# Shaping a minibinder for an Omp28-related protein

How can a small protein grip a surface that mixes oily side chains, charged groups and exposed backbone? Covering the oily parts is favorable, but each polar group that loses its water needs a new partner. Here a 75-residue minibinder faces that problem on an Omp28-related outer membrane protein from Alistipes putredinis, possibly a single domain of it. Every structure and outcome below is a computer prediction, untested by experiment.

Target sequence: MPTWNYDFRTVFESVGTGGITATSIRNQIKSAMEEYPAVCGVKAESELDGQTAKIRATVRFQQAGNYKIACVLTENDIQKTNNETLPVFNHVLRAALTNMEGDPIAPAVAEAGERSFDFEVSLNNGWDSQNCEFVIYVFKEEEDAAFIVNNGAVCPVGGKVDYKYESVE

Starting binder: MEKFKNPILLILSPNKKVLKALKLSSETDEDGAINLPPSDDPEEMQKTIDEFVKQIKDIVKDLGGSLITISILKR

Here is the predicted structure of the unmutated complex.
Amino acid sequence: MPTWNYDFRTVFESVGTGGITATSIRNQIKSAMEEYPAVCGVKAESELDGQTAKIRATVRFQQAGNYKIACVLTENDIQKTNNETLPVFNHVLRAALTNMEGDPIAPAVAEAGERSFDFEVSLNNGWDSQNCEFVIYVFKEEEDAAFIVNNGAVCPVGGKVDYKYESVE
Amino acid sequence: MEKFKNPILLILSPNKKVLKALKLSSETDEDGAINLPPSDDPEEMQKTIDEFVKQIKDIVKDLGGSLITISILKR
């Protein structure tokens, strides 16, 4: 099967008879952010060279560890029907440039520092490059050999994004 | 000390009635599932998902994080 048809599990869980409430979702998100704080950041710069979309992602690590990196291409503003009153589709996975579960970052991160990763993909003629974005996400190994998303970035094709800090708005 | 904004990665599969949202594990350990109102109409289901994503985005922003979304459409 192509990688873009995966059915993924989530940190959000509804168990028992109550279902999901706004308060339950908020608490789960808060707990995930507290349990797995970001200890790396991602910046990126992309070029469109003809039909080839290219990106250089740079990861700034603050902690040693084992990490994985994933990169996919998404498209926004997809209208699946001719009915203009219906919602458009956004964030639609068009291509996986890595395994969706991440490719190992080797060698392991021994100390704080930066590493760069290059990705590219040939855009399909049916995709609107002006609405395409790279999504980069980085996993960190946690207890029990679980790799949990630590940080990521969304970078428009041909665009640039910088690190996002809590003290930066 | 500078702290990076903490992300939530949300991966959506609207064709399953069960919305998946992760601070993603590359392995399945404990499953998370969010049940959204069922609909046989793909456009109605998409509107329900869009409303949910907006709710998550607002919560994540209020908690000082950022939301990254990937949507996997049916084949």

Mutations are always in the binder, and target residues are marked as such. Each design is built on and compared with the working design, the best so far.

## S25->Y

Problem: What does the aromatic loop mutation S25->Y do?

Solution: The modelled interaction stays about the same. Serine only grazes target F147 and I148, whereas tyrosine rests on target I20. As the binder shifts, its I34 leaves target F12, perhaps cancelling the gain. The start remains the working design.

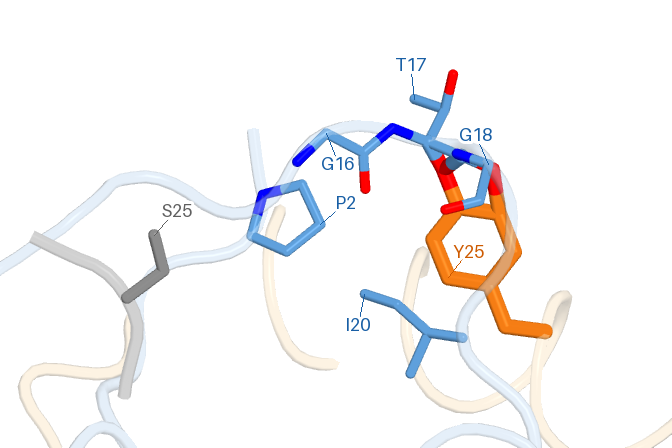
S25->Y near target T17 and I20, with the old binder overlaid on the new pose, the old side chain gray, the new one orange and target residues blue. Throughout, dashed lines are the polar contacts of just the one model drawn; the text counts only contacts that most of the models share.

## E2->T/L24->E/D31->K/I59->D

Problem: How does the polar set E2->T/L24->E/D31->K/I59->D fare?

Solution: Predicted strength hardly moves, and the set is dropped. T2 keeps the old contacts, and E24 loses only glancing ones. K31 settles against target V11, F12 and E13. In helix 2, D59 trades packing on target I25 for a salt bridge to target R26. Gains and losses may balance.

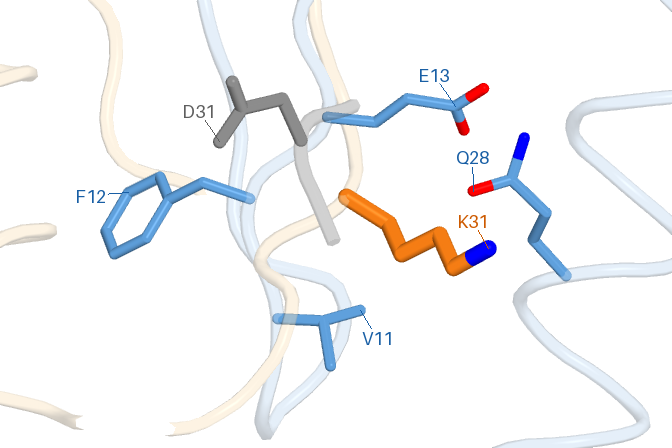
D31->K beside target V11, F12 and E13, with the old binder overlaid.

## A33->I

Problem: What follows from the bulkier loop residue in A33->I?

Solution: The modelled interaction is essentially unchanged, so alanine stays. Its backbone hydrogen bond to target S14 disappears and isoleucine finds no lasting partner, suggesting that this bond matters little.

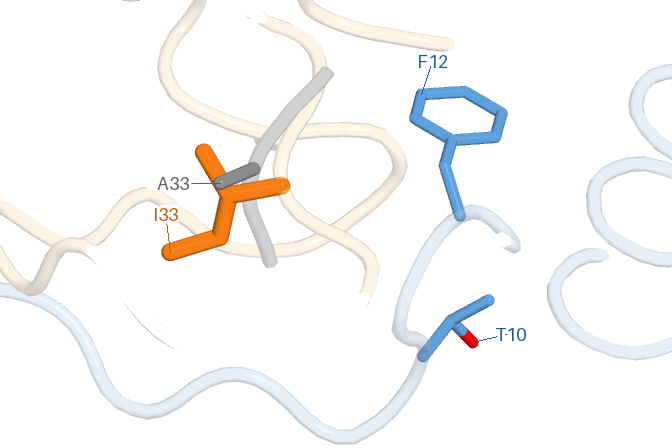
A33->I near target T10 and F12.

## K3->E/I34->L/K74->M/R75->K

Problem: What is the effect of the loop mutations K3->E/I34->L/K74->M/R75->K?

Solution: The modelled interaction gets weaker, and none is kept. E3 retains the backbone bond to target E166 but puts acid beside acid. L34 loses isoleucine's packing on target F12 and I20. Either could contribute, while positions 74 and 75 have no stable contacts before or after.

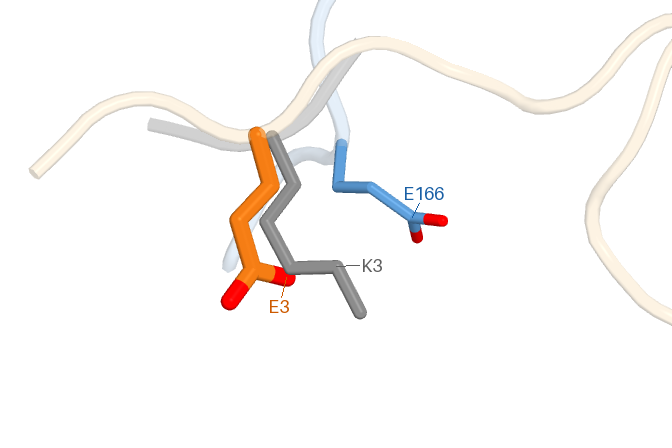
K3->E beside target E166.

## L63->F

Problem: How does helix 2 respond to L63->F?

Solution: Modelled binding holds level, and leucine stays. Both side chains lie against R26, I29, K30 and M33 of a target helix. This patch seems to accept either large hydrophobic residue without rewarding the ring.

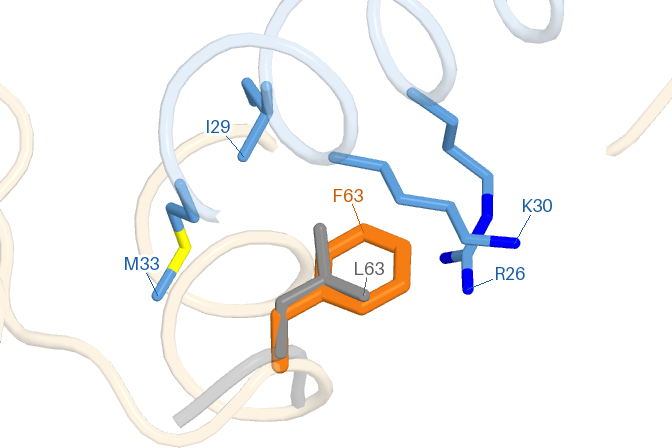
L63->F against target R26, I29, K30 and M33.

## S25->N

Problem: What does an amide bring to the loop in S25->N?

Solution: The modelled interaction gets stronger, and this becomes the working design. Asparagine merely brushes target I148, so its own contacts explain little. The binder shifts, bringing its P14 onto target Y6 and its L22 onto target M100. Binder N6 also bonds to the backbone of target A38, although that happened with S25->Y too, without benefit.

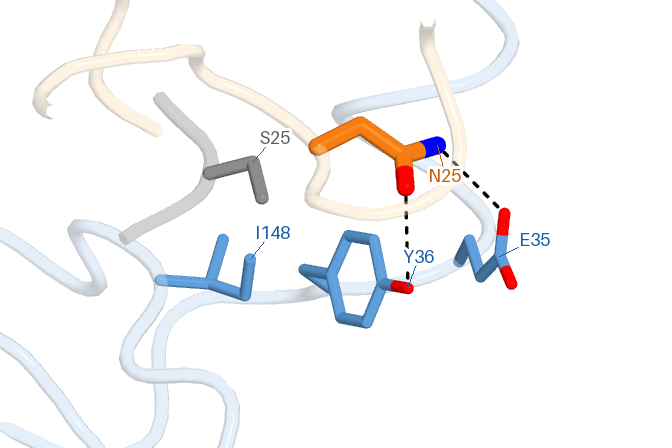
S25->N near target E35, Y36 and I148, with the old binder overlaid.

## S13->R/M45->L/F52->Y/L73->V

Problem: What comes of combining S13->R/M45->L/F52->Y/L73->V?

Solution: The binder adopts a different pose with a much weaker modelled interaction, and the set is discarded. None of the new residues holds a target contact. Positions 13, 45 and 52 had little to lose, but L73 had packed on target F89 and V92. The shorter valine is a suspect, though it is not tested alone.

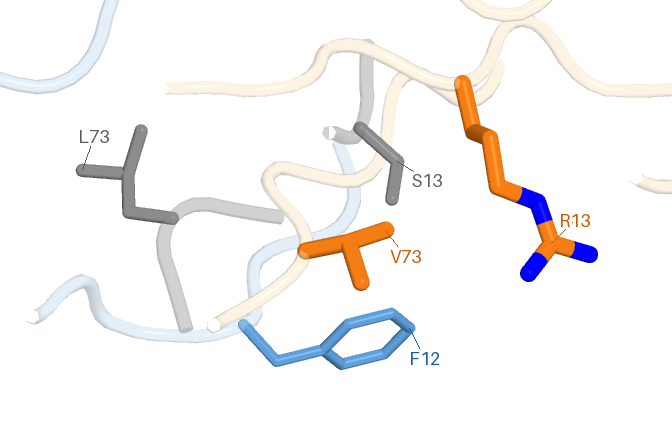
L73->V and S13->R with target F12 drawn and the old binder overlaid.

## D31->H/N35->K/T69->H/L73->R

Problem: Where does D31->H/N35->K/T69->H/L73->R lead?

Solution: The modelled interaction gets far weaker, and the working design stands. No reliable pose emerges, so the new contacts cannot be read. D31 and N35 had no firm partners, while T69 rested on target H91 and L73 on target F89 and V92. A charge at that oily patch could be costly.

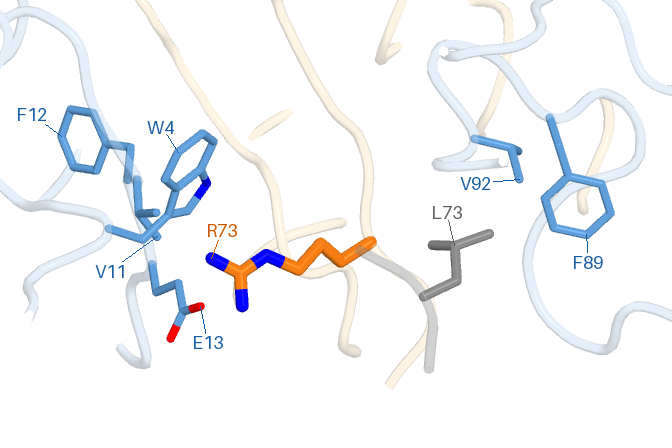
L73->R with target F89, V92 and F12 among the residues drawn.

## S66->D

Problem: What happens when S66->D adds an acid to strand 2?

Solution: The predicted interaction gets weaker, so serine stays. Aspartate turns a slight touch on target K164 into a salt bridge, but binder P14 and L22 lose their packing as the pose moves. Salt bridges must compete with water, and this one apparently fails to offset the rearrangement.

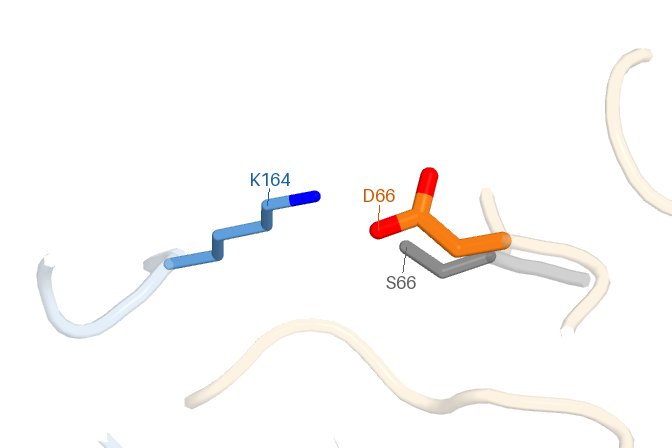
S66->D beside target K164.

## K74->R

Problem: What does K74->R do near the binder's C-terminus?

Solution: Modelled binding gets weaker, and lysine is retained. Neither residue has a persistent target contact, so there is no local explanation. Binder P14 and L22 again lose their packing, while binder I56 gains target I29.

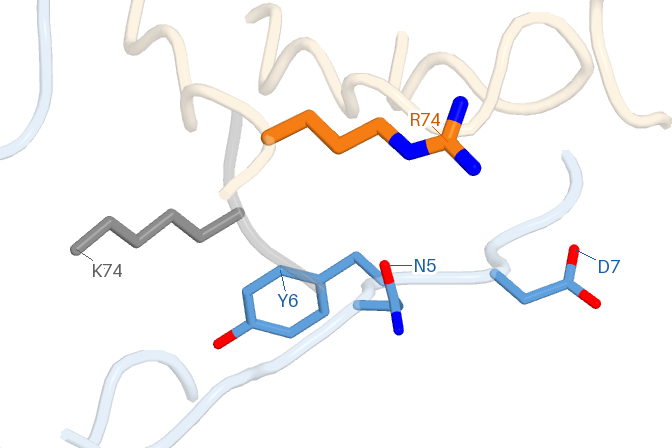
K74->R near target N5, Y6 and D7.

## N6->K/P7->S/E43->D/S71->V

Problem: How does the binder fare with N6->K/P7->S/E43->D/S71->V?

Solution: The modelled interaction gets stronger, and all four mutations enter the working design. N6 touched target M33 and bonded to target A38. The longer K6 packs on target M33, P37 and A38 and hydrogen-bonds to the backbone of target Y36, V149 and N150.

At the start of strand 1, proline only packed on target N150 and N151. Serine, which has a backbone NH and a hydroxyl, bonds to target N151 and G152. D43 still touches target L86, and V71, a good strand former, keeps the backbone pairing with target H91 and L93.

The richer bonding plausibly helps, but no single mutation can be credited. Binder P14 and L22 lose their packing here too, so it is evidently not essential.

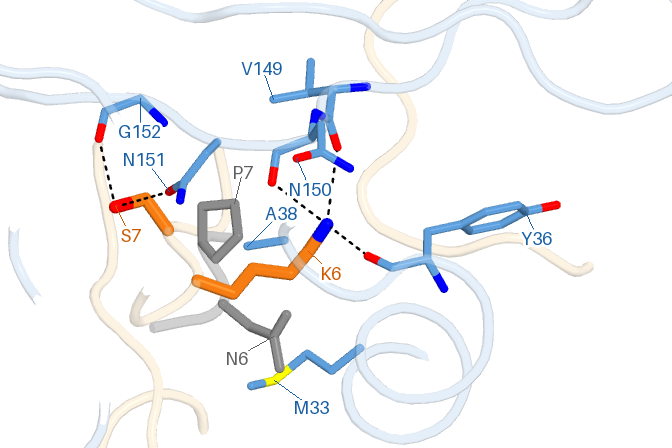
N6->K and P7->S among target M33, Y36, A38, V149, N150, N151 and G152.

## K16->Y/L22->Y/P38->E/D43->H

Problem: What changes with K16->Y/L22->Y/P38->E/D43->H?

Solution: Predicted strength is about the same, and the set is left behind. In helix 1, Y22 spreads over target F12, I20, T21, A22 and I25, where leucine had no steady hold. H43 adds target P87, while positions 16 and 38 remain unengaged. More contact need not mean a better design.

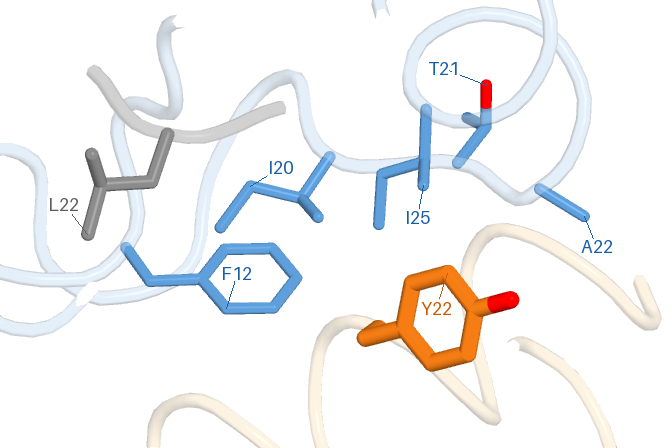
L22->Y against target F12, I20, T21, A22 and I25, with the old binder overlaid.

## D29->K

Problem: Does the charge reversal D29->K matter?

Solution: It leaves the modelled interaction much as it was and is not adopted. Neither side chain engages the target, so this loop position seems indifferent to the sign of its charge.

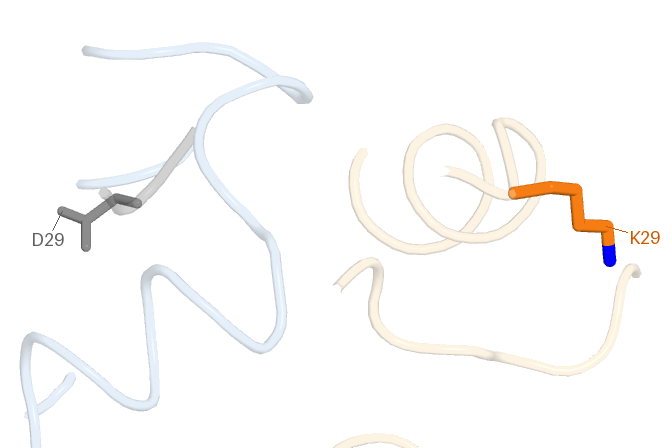
D29->K with the old binder overlaid and no target residue close enough to draw.

## K5->G/A33->I/V60->I/L63->S

Problem: What results from K5->G/A33->I/V60->I/L63->S?

Solution: The modelled interaction gets weaker, and the set is dropped. G5 keeps its backbone bonds but loses lysine's packing on target K164 and Y165. S63 barely reaches the target helix that leucine covered. I60 still meets target I29, and I33 stays marginal, so the two shortened side chains are the likelier causes.

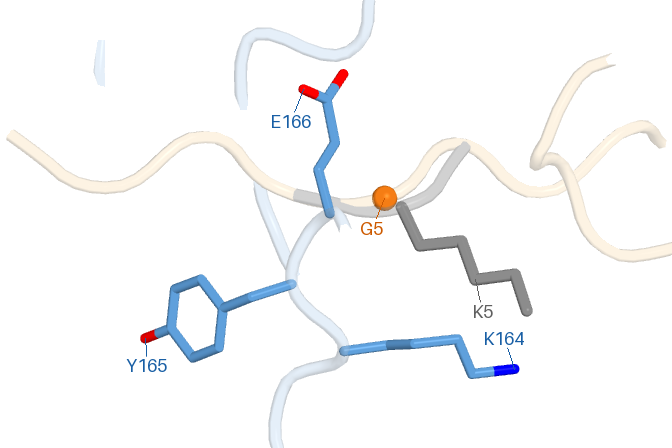
K5->G beside target K164, Y165 and E166.

## L9->Y/P14->I/E27->L/G64->A

Problem: What does the combination L9->Y/P14->I/E27->L/G64->A do?

Solution: Modelled binding gets much weaker, leaving the working design in place. In strand 1, Y9 keeps leucine's contacts with target Y137 and V149 and adds target D7. The other mutated residues touch little. Binder S7 loses a bond to target N151, and helix 2 loses some packing on target R26 and I29. The ring may displace the binder, but it is not tested alone.

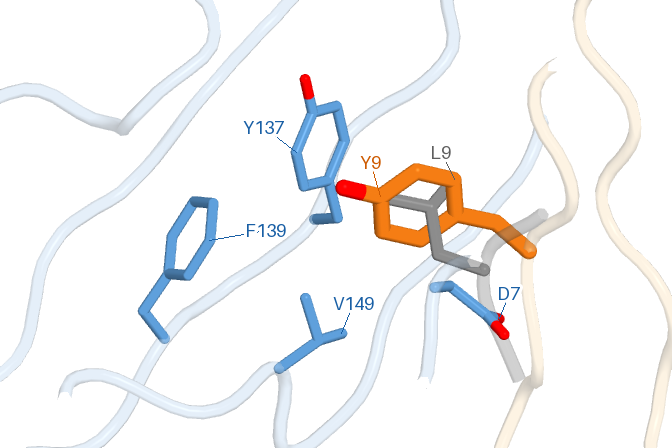
L9->Y among target D7, Y137, F139 and V149.

## E2->K/L9->M/A33->V/K47->G

Problem: How does E2->K/L9->M/A33->V/K47->G compare?

Solution: There is no clear change in the modelled interaction, and nothing carries forward. Flexible M9 preserves the packing on target Y137 and V149 and adds a backbone bond to target Y6. K2 keeps glutamate's contacts with target Q62 and Y165, suggesting that charge matters little there. Positions 33 and 47 remain peripheral.

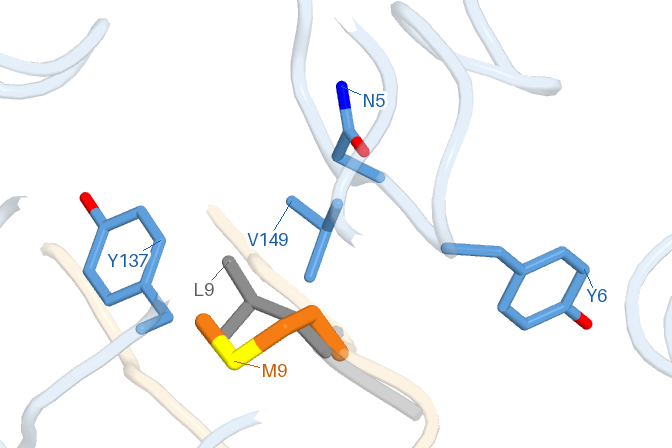
L9->M among target N5, Y6, Y137 and V149.

## S7->Y/L12->W/K16->Y/I70->H

Problem: What is the effect of the rings in S7->Y/L12->W/K16->Y/I70->H?

Solution: The modelled interaction gets far weaker, and all are discarded. In strand 2, I70 sat against hydrophobic target V72, L93 and V135, whereas polar H70 lies on target T74 and H91. Y7 loses serine's side-chain bonds, and W12 and Y16 make little contact. Vacating the oily patch is a likely cause, though unproven.

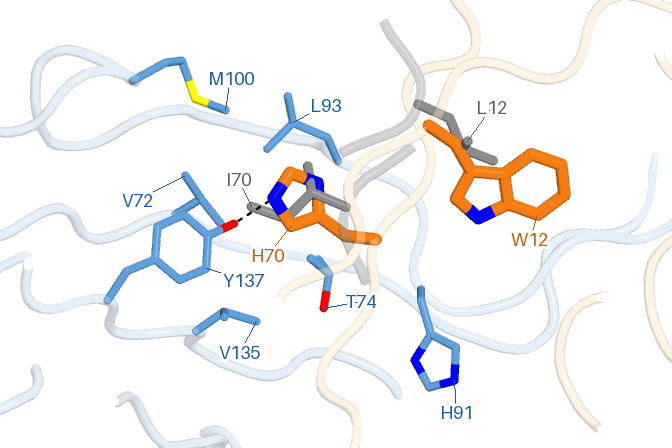
I70->H and L12->W with target V72, T74, H91, L93 and V135 among the residues drawn.

## K3->L/S7->V/L19->M/A33->R

Problem: What follows from K3->L/S7->V/L19->M/A33->R?

Solution: Predicted strength holds steady, and the working design is unchanged. L3 keeps the backbone bond to target E166, while M19 and R33 contribute little contact. V7 retains its backbone bond to target N151 and packs on target N151 and G152, so serine's hydroxyl appears dispensable.

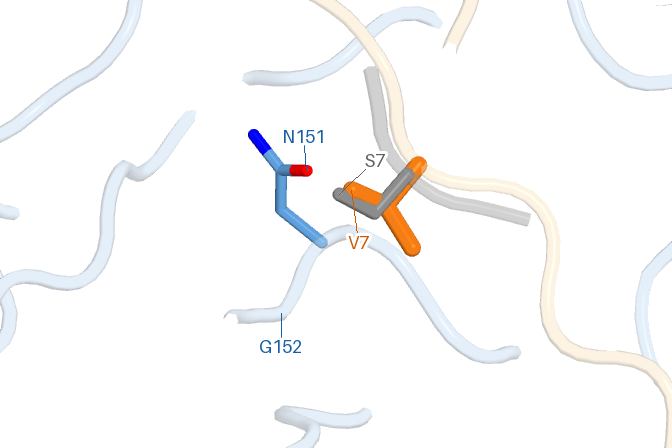
S7->V beside target N151 and G152.

## What this target wants

The best design overall carries N6->K/P7->S/S25->N/E43->D/S71->V. Its modelled interaction is far stronger than that of the start, and its interface is predicted with confidence.

Final binder: MEKFKKSILLILSPNKKVLKALKLNSETDEDGAINLPPSDDPDEMQKTIDEFVKQIKDIVKDLGGSLITIVILKR

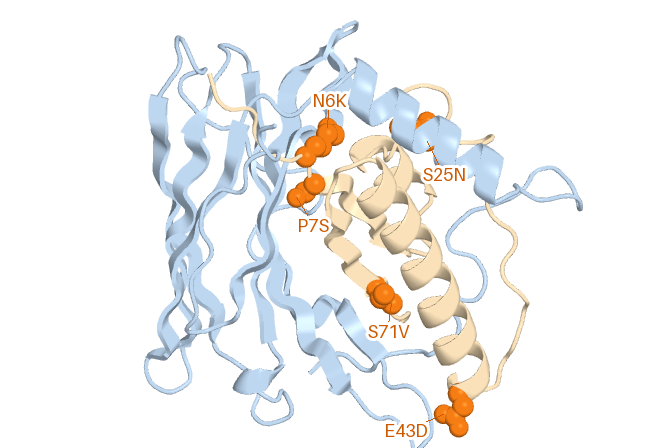
The final complex, with the target pale blue, the binder pale orange and side chains that differ from the start as orange spheres.

The predictions favor a binder that pairs its backbone with the target's: positions 2 to 7 with target Q62, N151, K164 and E166, and position 71 with target H91 and L93. Near the N-terminus, they favor lysine at 5 and 6 and a compact serine or valine at 7. Binder F4, never varied, lies against target C40, G41, R60, Y163 and Y165.

Hydrophobic side chains carry much of the rest. The favored choices are leucine or methionine at 9 for target Y137 and V149, leucine or phenylalanine at 63 for the target helix, isoleucine at 70 for target V72, L93 and V135, and leucine at 73 for target F89 and V92. Asparagine is favored at 25, apparently through its effect on the pose.

The predictions argue against D66 and R74, each tested alone. Evidence from grouped mutations also cautions against tyrosine at 7 or 9, shortening 5, 63 or 73, and polar residues at 70 or 73. An added salt bridge or ring is best judged by what happens to the whole modelled interface.